# An antibody Fv against the pyocin activator PrtN

The surface covered by this Fv lies mostly near the N-terminus of PrtN, the pyocin activator protein of Acinetobacter. It comprises a short helix, the loops flanking it, the start of a strand and part of a second helix farther along the chain. All structures and binding outcomes described here came from computation, not experiment.

Target sequence: MLTDLTTSDYLFLKYRSVHIKLEDVVKEYYPNLNKENMLTRARQQRFPFTCFRIDESQKGAFFVNLHELAEVIDDIYRIQYSIFQNKVQKAIKAS

Starting Fv: VH: DVQLQESGPGLVKPSQSLSLTCSVTGYSITSGYLWSWIRQFPGNKLEWMGYITSGGRTDFNPSLKSRFSITRDTSKNQFFLKLNSVTTEDTATYYCTRTRFFSGDGAFWGQGTSVTVSS VL: DIQLTQTTSSLSASLGDRVTISCRASQDVWDAMNWYQQKPDGTVKLLIYYLDNLQSGVPSRFTASGSGRDYSLAISNLEQEDIATYFCQQSGIFLLTFGGGTKLEIK

The two are predicted to dock like this:
Amino acid sequence: MLTDLTTSDYLFLKYRSVHIKLEDVVKEYYPNLNKENMLTRARQQRFPFTCFRIDESQKGAFFVNLHELAEVIDDIYRIQYSIFQNKVQKAIKAS
Amino acid sequence: DVQLQESGPGLVKPSQSLSLTCSVTGYSITSGYLWSWIRQFPGNKLEWMGYITSGGRTDFNPSLKSRFSITRDTSKNQFFLKLNSVTTEDTATYYCTRTRFFSGDGAFWGQGTSVTVSS
Amino acid sequence: DIQLTQTTSSLSASLGDRVTISCRASQDVWDAMNWYQQKPDGTVKLLIYYLDNLQSGVPSRFTASGSGRDYSLAISNLEQEDIATYFCQQSGIFLLTFGGGTKLEIK
Repeated sequence: MLTDLTTSDYLFLKYRSVHIKLEDVVKEYYPNLNKENMLTRARQQRFPFTCFRIDESQKGAFFVNLHELAEVIDDIYRIQYSIFQNKVQKAIKAS
Repeated sequence: DVQLQESGPGLVKPSQSLSLTCSVTGYSITSGYLWSWIRQFPGNKLEWMGYITSGGRTDFNPSLKSRFSITRDTSKNQFFLKLNSVTTEDTATYYCTRTRFFSGDGAFWGQGTSVTVSS
Repeated sequence: DIQLTQTTSSLSASLGDRVTISCRASQDVWDAMNWYQQKPDGTVKLLIYYLDNLQSGVPSRFTASGSGRDYSLAISNLEQEDIATYFCQQSGIFLLTFGGGTKLEIK
């Protein structure tokens, strides 16, 4: 990797706020999830990150904390890298 | 140890361009962090001007965007500010910095260089 | 843009005192508040990052707290080297902005 930005710095450059609208996160990372299903999933806490409303209204937008999103992204990467490394080790030993 | 040092002219005439250099030692400007210019006006007001990332991405304060740019020379480990069409309102002390947004890890500021814009 | 207001521009205190410097944001910045010290010679140094985390090498007599729009820096047991101007700076909402500064003098 040619750059060494932290995930939090990257997300702040991208979203420009510590509290990020859920629909912006979903547009990026869940492009086939429609708004109705996004809201249902958020209410049921079926995202890997906490979804919350700042406005007390049940119609208020959901938000995601930048730092929690960064941790989720880093965890997903670490899991996938571990799987990749295991596959490489098996391939090396089979030869 | 990491050090940042600003250099450039201390006096610039109105309508000309201001160019400043930040020379960095002890860390490669391509290895991480945000590399920024911040200025301090008479009366102490601080203004964030813009950054260049270790990967070369830039973004600027909207109030300066058409006049302001940041470039770099990675072989000399330097990054530069250029501010076009200066006025007396651009008189300030200019700092270069290495930072992150959310941690103090590796934060450094240069000593600052004073720039006066006058006829 | 987020305005940061430090209502006290100048503050005078005695050695050994405890002082508190306030910073109020025009909007919630969600604990993403930093504090800087600028010495009389112009040298700038980060003291506290992301609400209350003490920067390495900074004495523990510096503390910070706050939430929402209201934040403060406290300096206990004032020493001569604490003569400086103190700035708050927010990273909650881009564009990064600074308070106007509070100049601390020691009698």

HC and LC mark the binder's heavy and light chains, each numbered sequentially rather than by an antibody scheme. Residues without a chain label belong to the target.

In the starting model, HC Phe101 and HC Phe102 of CDR-H3 covered a hydrophobic patch formed by Phe12, Leu13, Val18 and Leu66. Around them, HC Arg100 made a salt bridge with Asp9, HC Asp59 made another with Arg16, and the light chain lay along Arg16 to His19 and reached His67. This design was the first baseline, and each mutant was built on and compared with the best design up to that point.

## 1. HC F101L with LC W30Y/F94L

With HC F101L and LC W30Y/F94L, the binder was predicted to bind far less avidly. HC Phe101 had rested against Asp9, Phe12 and Leu13, LC Trp30 against Val18 and His19, and LC Phe94 against Phe12 and Arg16. Shrinking all three side chains probably removed too much buried surface, but the mutant could not be placed reliably, and no single swap could be blamed.

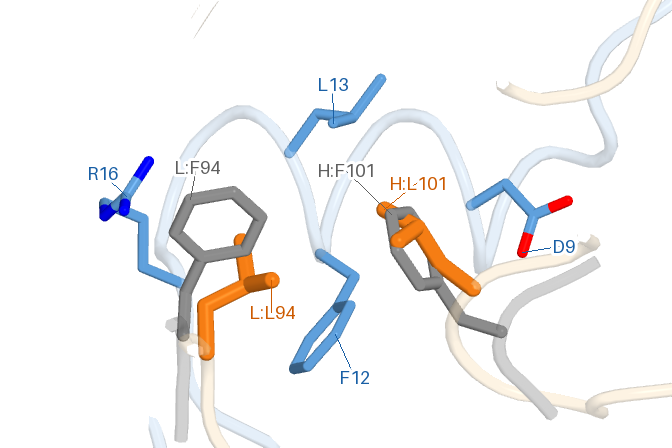
HC F101L and LC F94L near target Asp9, Phe12, Leu13 and Arg16, with old side chains in gray, new ones in orange and target residues in blue. Each close-up shows one of several predicted models, with close polar atoms joined by dashes; the text counts only contacts that most of the models share.

## 2. HC G32A with LC A32D

The HC G32A and LC A32D mutant was expected to associate far less readily than the baseline. HC Gly32 had only grazed Asp4, as LC Ala32 had Val18, and the mutant gave no dependable model. A carboxylate beside hydrophobic Val18 may have been costly, or CDR-H1 may have needed its glycine's flexibility.

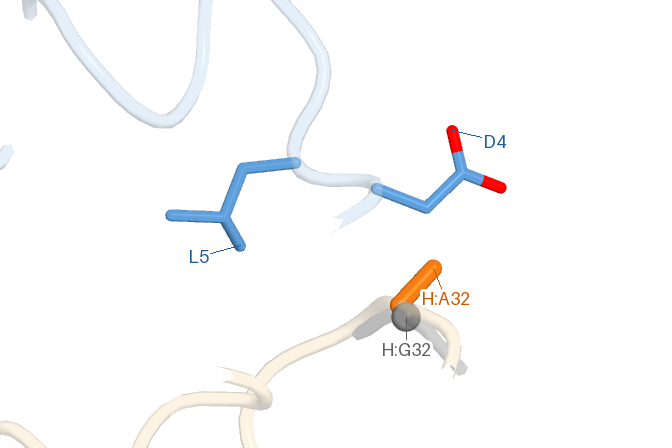
HC G32A laid onto the earlier design's pose, beside target Asp4 and Leu5.

## 3. HC A107H with LC N53K

HC A107H with LC N53K improved predicted binding and became the baseline. Neither position, in CDR-H3 and CDR-L2 respectively, touched the target consistently before or after, so the contacts did not explain the gain. An indirect effect on loop shape or charge was possible.

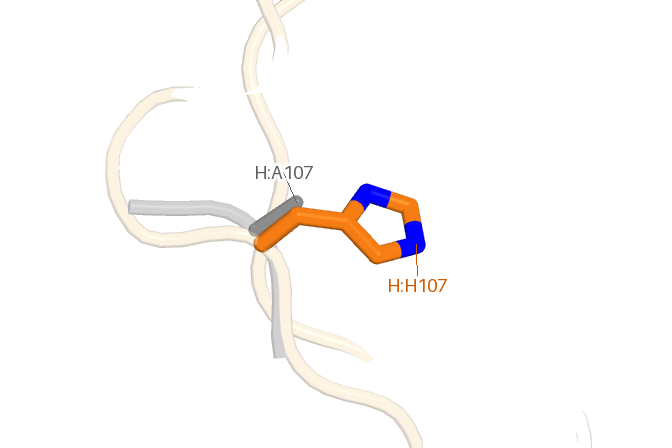
HC A107H, with no target residue close enough to be drawn.

## 4. LC I93G/F94T

As for LC I93G/F94T, the binder ended up with far worse predicted binding. In CDR-L3, LC Ile93 had merely brushed Phe12, Arg16 and Ser17, whereas LC Phe94 had leaned on Phe12 and Arg16 and formed a main-chain hydrogen bond with the latter. No reliable complex emerged. Threonine could hardly replace the ring's surface, and the neighboring glycine may have loosened the loop.

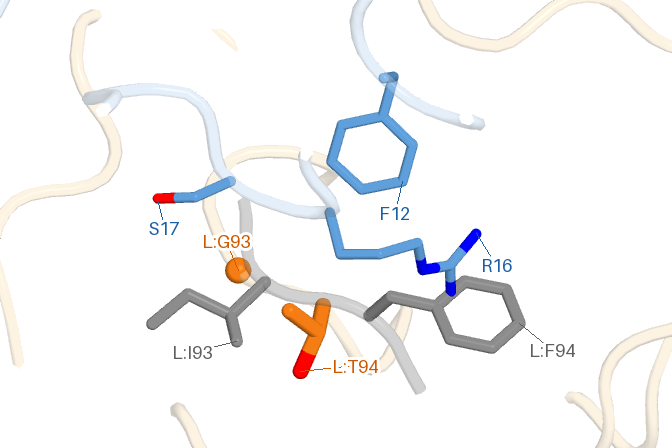
LC I93G/F94T beside target Phe12, Arg16 and Ser17.

## 5. HC Y33R with LC I93L

Introducing HC Y33R and LC I93L sharply decreased predicted affinity. Both original residues were peripheral, with HC Tyr33 just reaching Leu5, and the mutant's position on the target was uncertain. Arginine near a leucine was the more drastic chemical change, although the light-chain swap could also have disturbed CDR-L3.

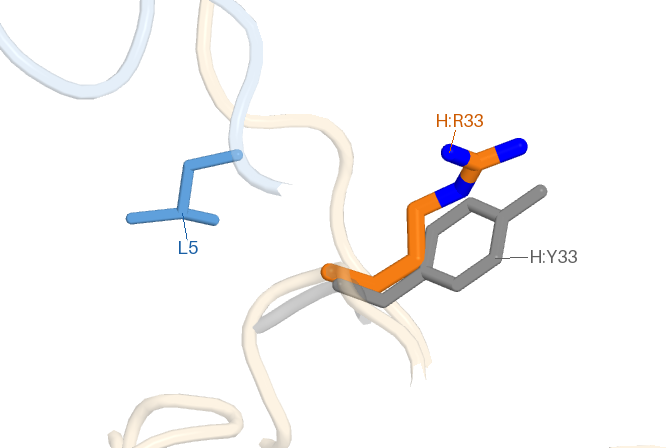
HC Y33R laid onto the earlier design's pose, near target Leu5.

## 6. HC R57D/F101L

With HC R57D/F101L, the binder was expected to bind more avidly, and both swaps were carried forward. HC Leu101 kept the phenylalanine's contacts with Asp9, Phe12 and Leu13, including the backbone hydrogen bond to Asp9. Leucine was therefore tolerable here, which shifted suspicion in the first mutant toward the light chain.

In CDR-H2, HC Arg57 had made no lasting contact, and HC Asp57 only skimmed Leu2. The charge reversal may have suited nearby Arg16, though no such contact appeared. The gain came despite loss of the salt bridge between HC Arg100 and Asp9.

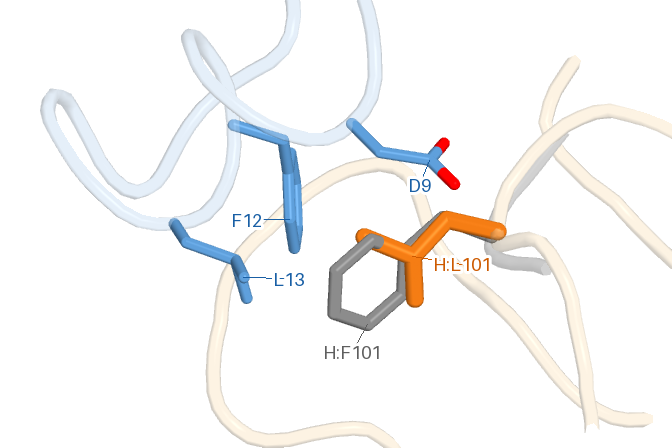
HC F101L against target Asp9, Phe12 and Leu13.

## 7. HC Y51Q/F102Y with LC L96F

The HC Y51Q/F102Y and LC L96F mutant was predicted to associate far less readily. HC Gln51 retained little of the tyrosine's contact with Leu13, and HC Leu101 also lost its hold on that residue. HC Tyr102 stayed against Phe12, Val18 and His67 but gave up Ser8, while LC Phe96 met Phe12 as the leucine had. Uncovering Leu13 and bringing a hydroxyl into the hydrophobic patch were both plausible costs.

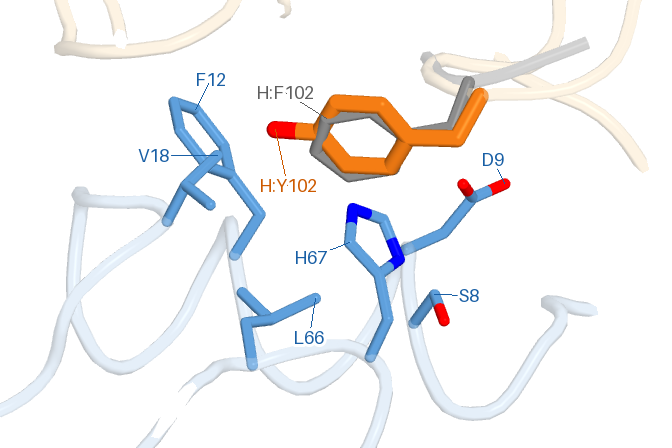
HC F102Y among target Ser8, Asp9, Phe12, Val18, Leu66 and His67.

## 8. HC G32S/L101M with LC I93Y

HC G32S/L101M with LC I93Y impaired predicted binding. HC Ser32 gained a hydrogen bond to the Asp4 backbone, and LC Tyr93 settled against Ser17. However, HC Met101 kept Asp9 and Phe12 without reaching Leu13, and HC Thr53 lost its contact with Leu5. The additions at the rim apparently did not repay the lost hydrophobic packing.

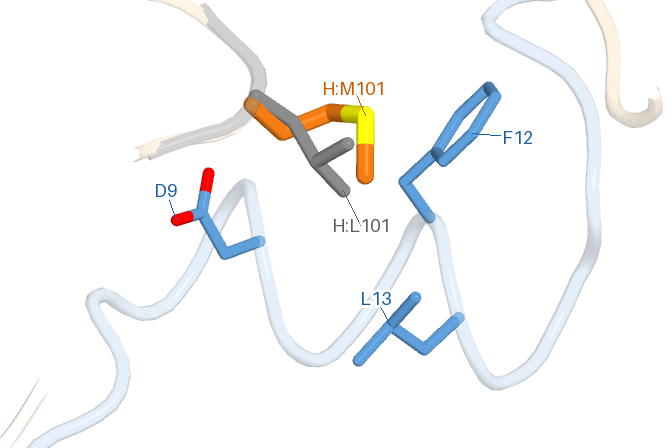
HC L101M beside target Asp9, Phe12 and Leu13.

## 9. LC W30L/L96S

As for LC W30L/L96S, predicted binding ended up far worse. LC Leu30 still covered Val18 and His19 but fell short of Ile54, which the tryptophan had reached in this baseline, and LC Ser96 let go of Phe12. The heavy chain also lost contacts with Leu5 and Thr6 and its backbone hydrogen bond to Asp9, suggesting that the smaller side chains had unsettled the whole Fv's seating.

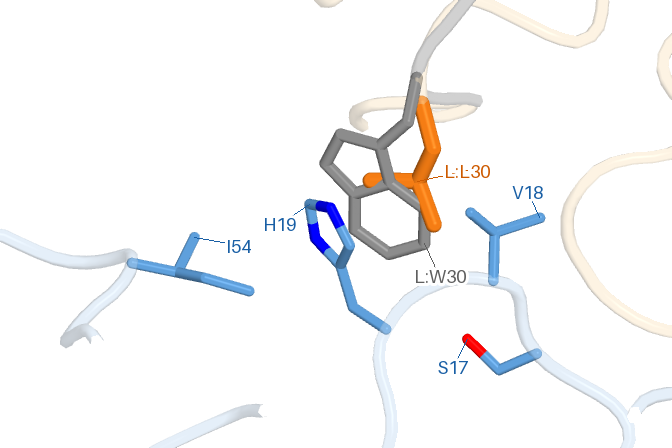
LC W30L near target Ser17, Val18, His19 and Ile54.

## 10. HC Y51L/G55S/L101F

Introducing HC Y51L/G55S/L101F increased predicted affinity, making this the new baseline. HC Leu51 preserved the contact with Leu13 that glutamine had weakened, consistent with a need for nonpolar surface there. The restored HC Phe101 had the same partners as the leucine, and HC Ser55, like the glycine, stayed clear of the target.

HC Phe102 now reached Leu66 again, while LC Leu96 eased away from Phe12. A better fit of CDR-H3 may have helped, but the three swaps could not be separated.

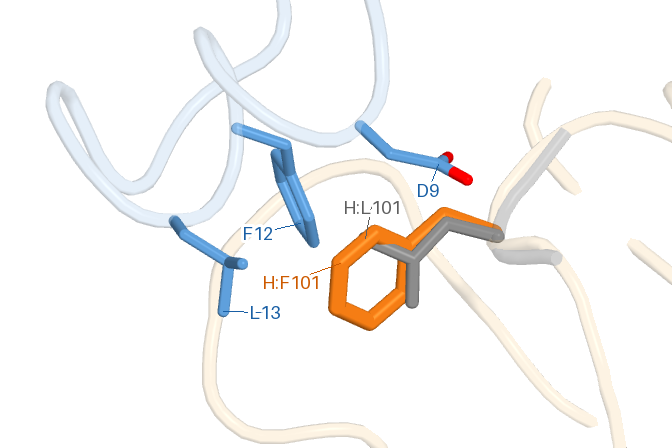
HC L101F against target Asp9, Phe12 and Leu13.

## 11. HC G32K/F102W with LC S91D

With HC G32K/F102W and LC S91D, the binder was expected to bind far less avidly. HC Lys32 came up against Asp4, HC Trp102 kept all the phenylalanine's partners, and LC Trp30 regained Ile54. Yet HC Arg100 left Thr6, and the hydrogen bonds from HC Phe101 to Asp9 and LC Tyr50 to His67 disappeared. The bulky indole may have wedged the surfaces apart, while LC Asp91 put a charge at the edge of Phe12 and Val18.

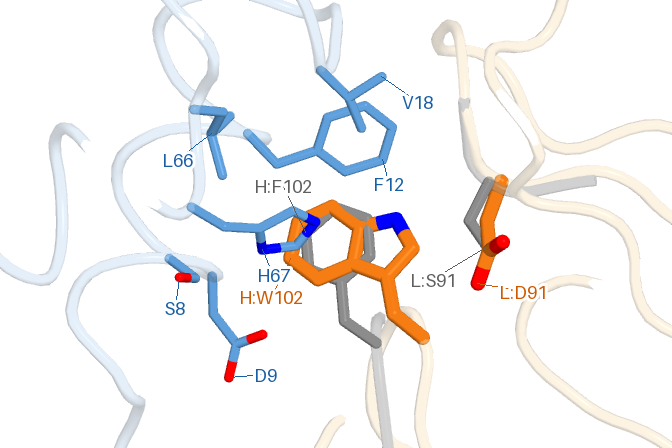
HC F102W and LC S91D near target Ser8, Asp9, Phe12, Val18, Leu66 and His67.

## 12. HC S54R/F102Y

The HC S54R/F102Y mutant was predicted to associate far less readily than the baseline. HC Arg54 lost the serine's slight contact with Asp4 and Leu5, and HC Tyr102 lost Leu66 while keeping its other neighbors. This second setback involving tyrosine suggested a pocket unsuited to a hydroxyl, although the swap was never tested alone.

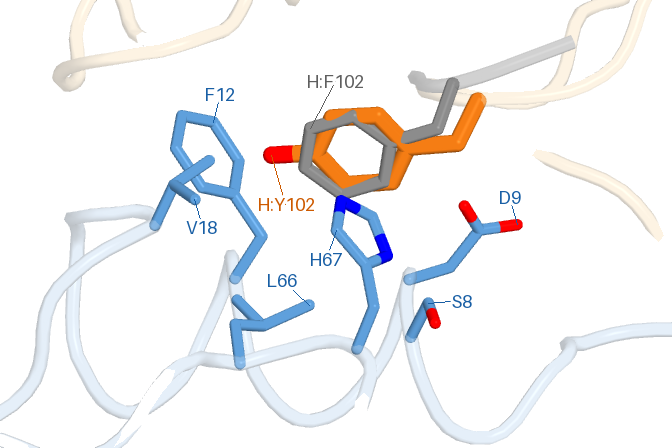
HC F102Y among target Ser8, Asp9, Phe12, Val18, Leu66 and His67.

## 13. HC R100Y/F101Y with LC L96H

HC R100Y/F101Y with LC L96H severely impaired predicted binding. HC Tyr100 lay against Asp9 where the arginine had met Thr6, HC Tyr101 retained the phenylalanine's contacts, and LC His96 moved closer to Phe12. Meanwhile HC Leu51 lost Leu13 and HC Phe102 lost Leu66. The new polar rings probably fitted the hydrophobic center poorly and displaced their neighbors.

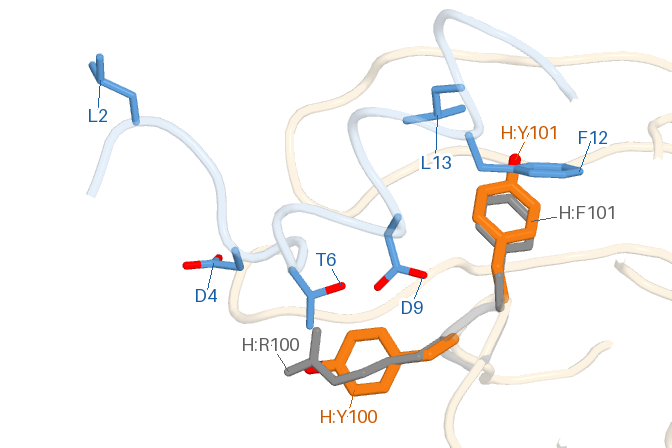
HC R100Y/F101Y near target Leu2, Asp4, Thr6, Asp9, Phe12 and Leu13.

## 14. HC Y33R with LC F94S

As for HC Y33R with LC F94S, the binder again ended up far worse in predicted binding. No trustworthy arrangement was found. Serine removed the ring that had spanned Phe12 and Arg16, and arginine replaced a tyrosine bordering Asp4 and Leu5. Both positions had featured in earlier setbacks, so either could have been responsible.

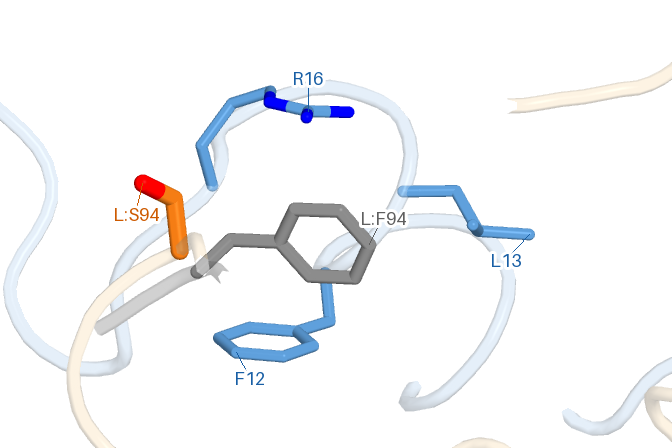
LC F94S laid onto the earlier design's pose, beside target Phe12, Leu13 and Arg16.

## 15. HC S54E with LC Y50F

Introducing HC S54E and LC Y50F decreased predicted affinity. HC Glu54 gained a hydrogen bond to Thr3 and firmer contact with Leu5, and HC Arg100 recovered its salt bridge with Asp9. LC Phe50 still rested on His67 but had no hydroxyl to bond with it. That loss, or a glutamate close to acidic Asp4, may have outweighed the gains.

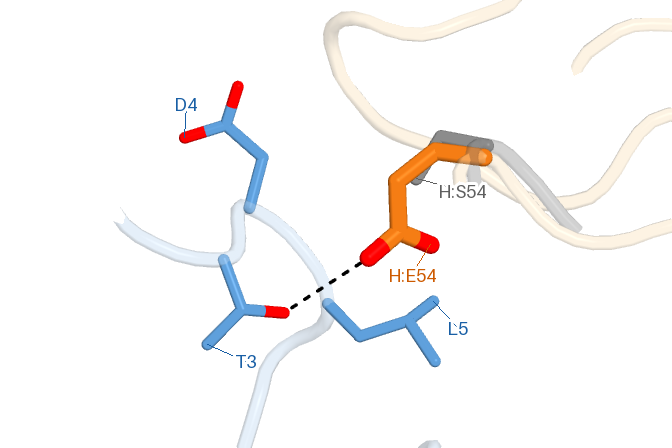
HC S54E beside target Thr3, Asp4 and Leu5.

## What the target wants from a binder

The best design was mutant 10, carrying HC Y51L/G55S/R57D/A107H and LC N53K relative to the start. It was predicted to bind far better than the starting Fv, with moderate confidence in the modelled interface.

Final Fv: VH: DVQLQESGPGLVKPSQSLSLTCSVTGYSITSGYLWSWIRQFPGNKLEWMGLITSSGDTDFNPSLKSRFSITRDTSKNQFFLKLNSVTTEDTATYYCTRTRFFSGDGHFWGQGTSVTVSS VL: DIQLTQTTSSLSASLGDRVTISCRASQDVWDAMNWYQQKPDGTVKLLIYYLDKLQSGVPSRFTASGSGRDYSLAISNLEQEDIATYFCQQSGIFLLTFGGGTKLEIK

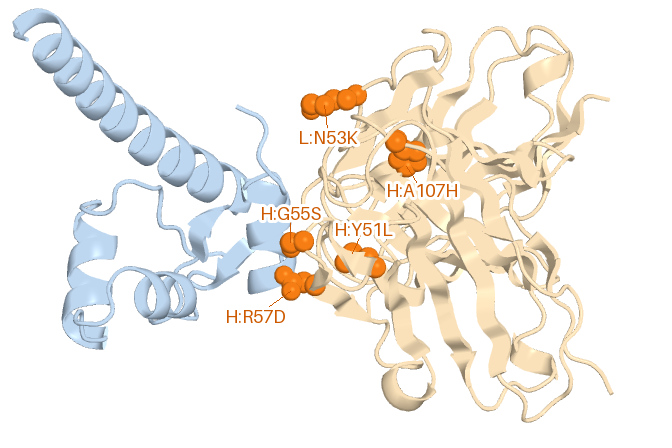
The final complex, with the target in pale blue, the binder in pale orange and side chains that differ from the start as orange spheres.

The predictions favored nonpolar cover over Phe12, Leu13, Val18 and Leu66. That meant phenylalanine at HC 102, phenylalanine or leucine at HC 101, and a hydrophobic residue such as leucine at HC 51. They also favored keeping the aromatics LC Trp30 over Val18 and His19, LC Phe94 over Phe12 and Arg16, and LC Tyr50 with its hydroxyl on His67.

The polar anchors that remained were HC Asp59 paired with Arg16 and the backbone hydrogen bonds from HC Phe101 to Asp9, LC Gly92 to Val18 and LC Phe94 to Arg16. The salt bridge to Asp9 appeared dispensable.

Because swaps always came in groups, the cautions are inferences. The predictions disfavored mutants that shrank the light-chain aromatics, enlarged HC Phe102, or brought polar or charged groups onto the hydrophobic patch. Extra hydrogen bonds at the rim did not rescue designs that had lost an established contact.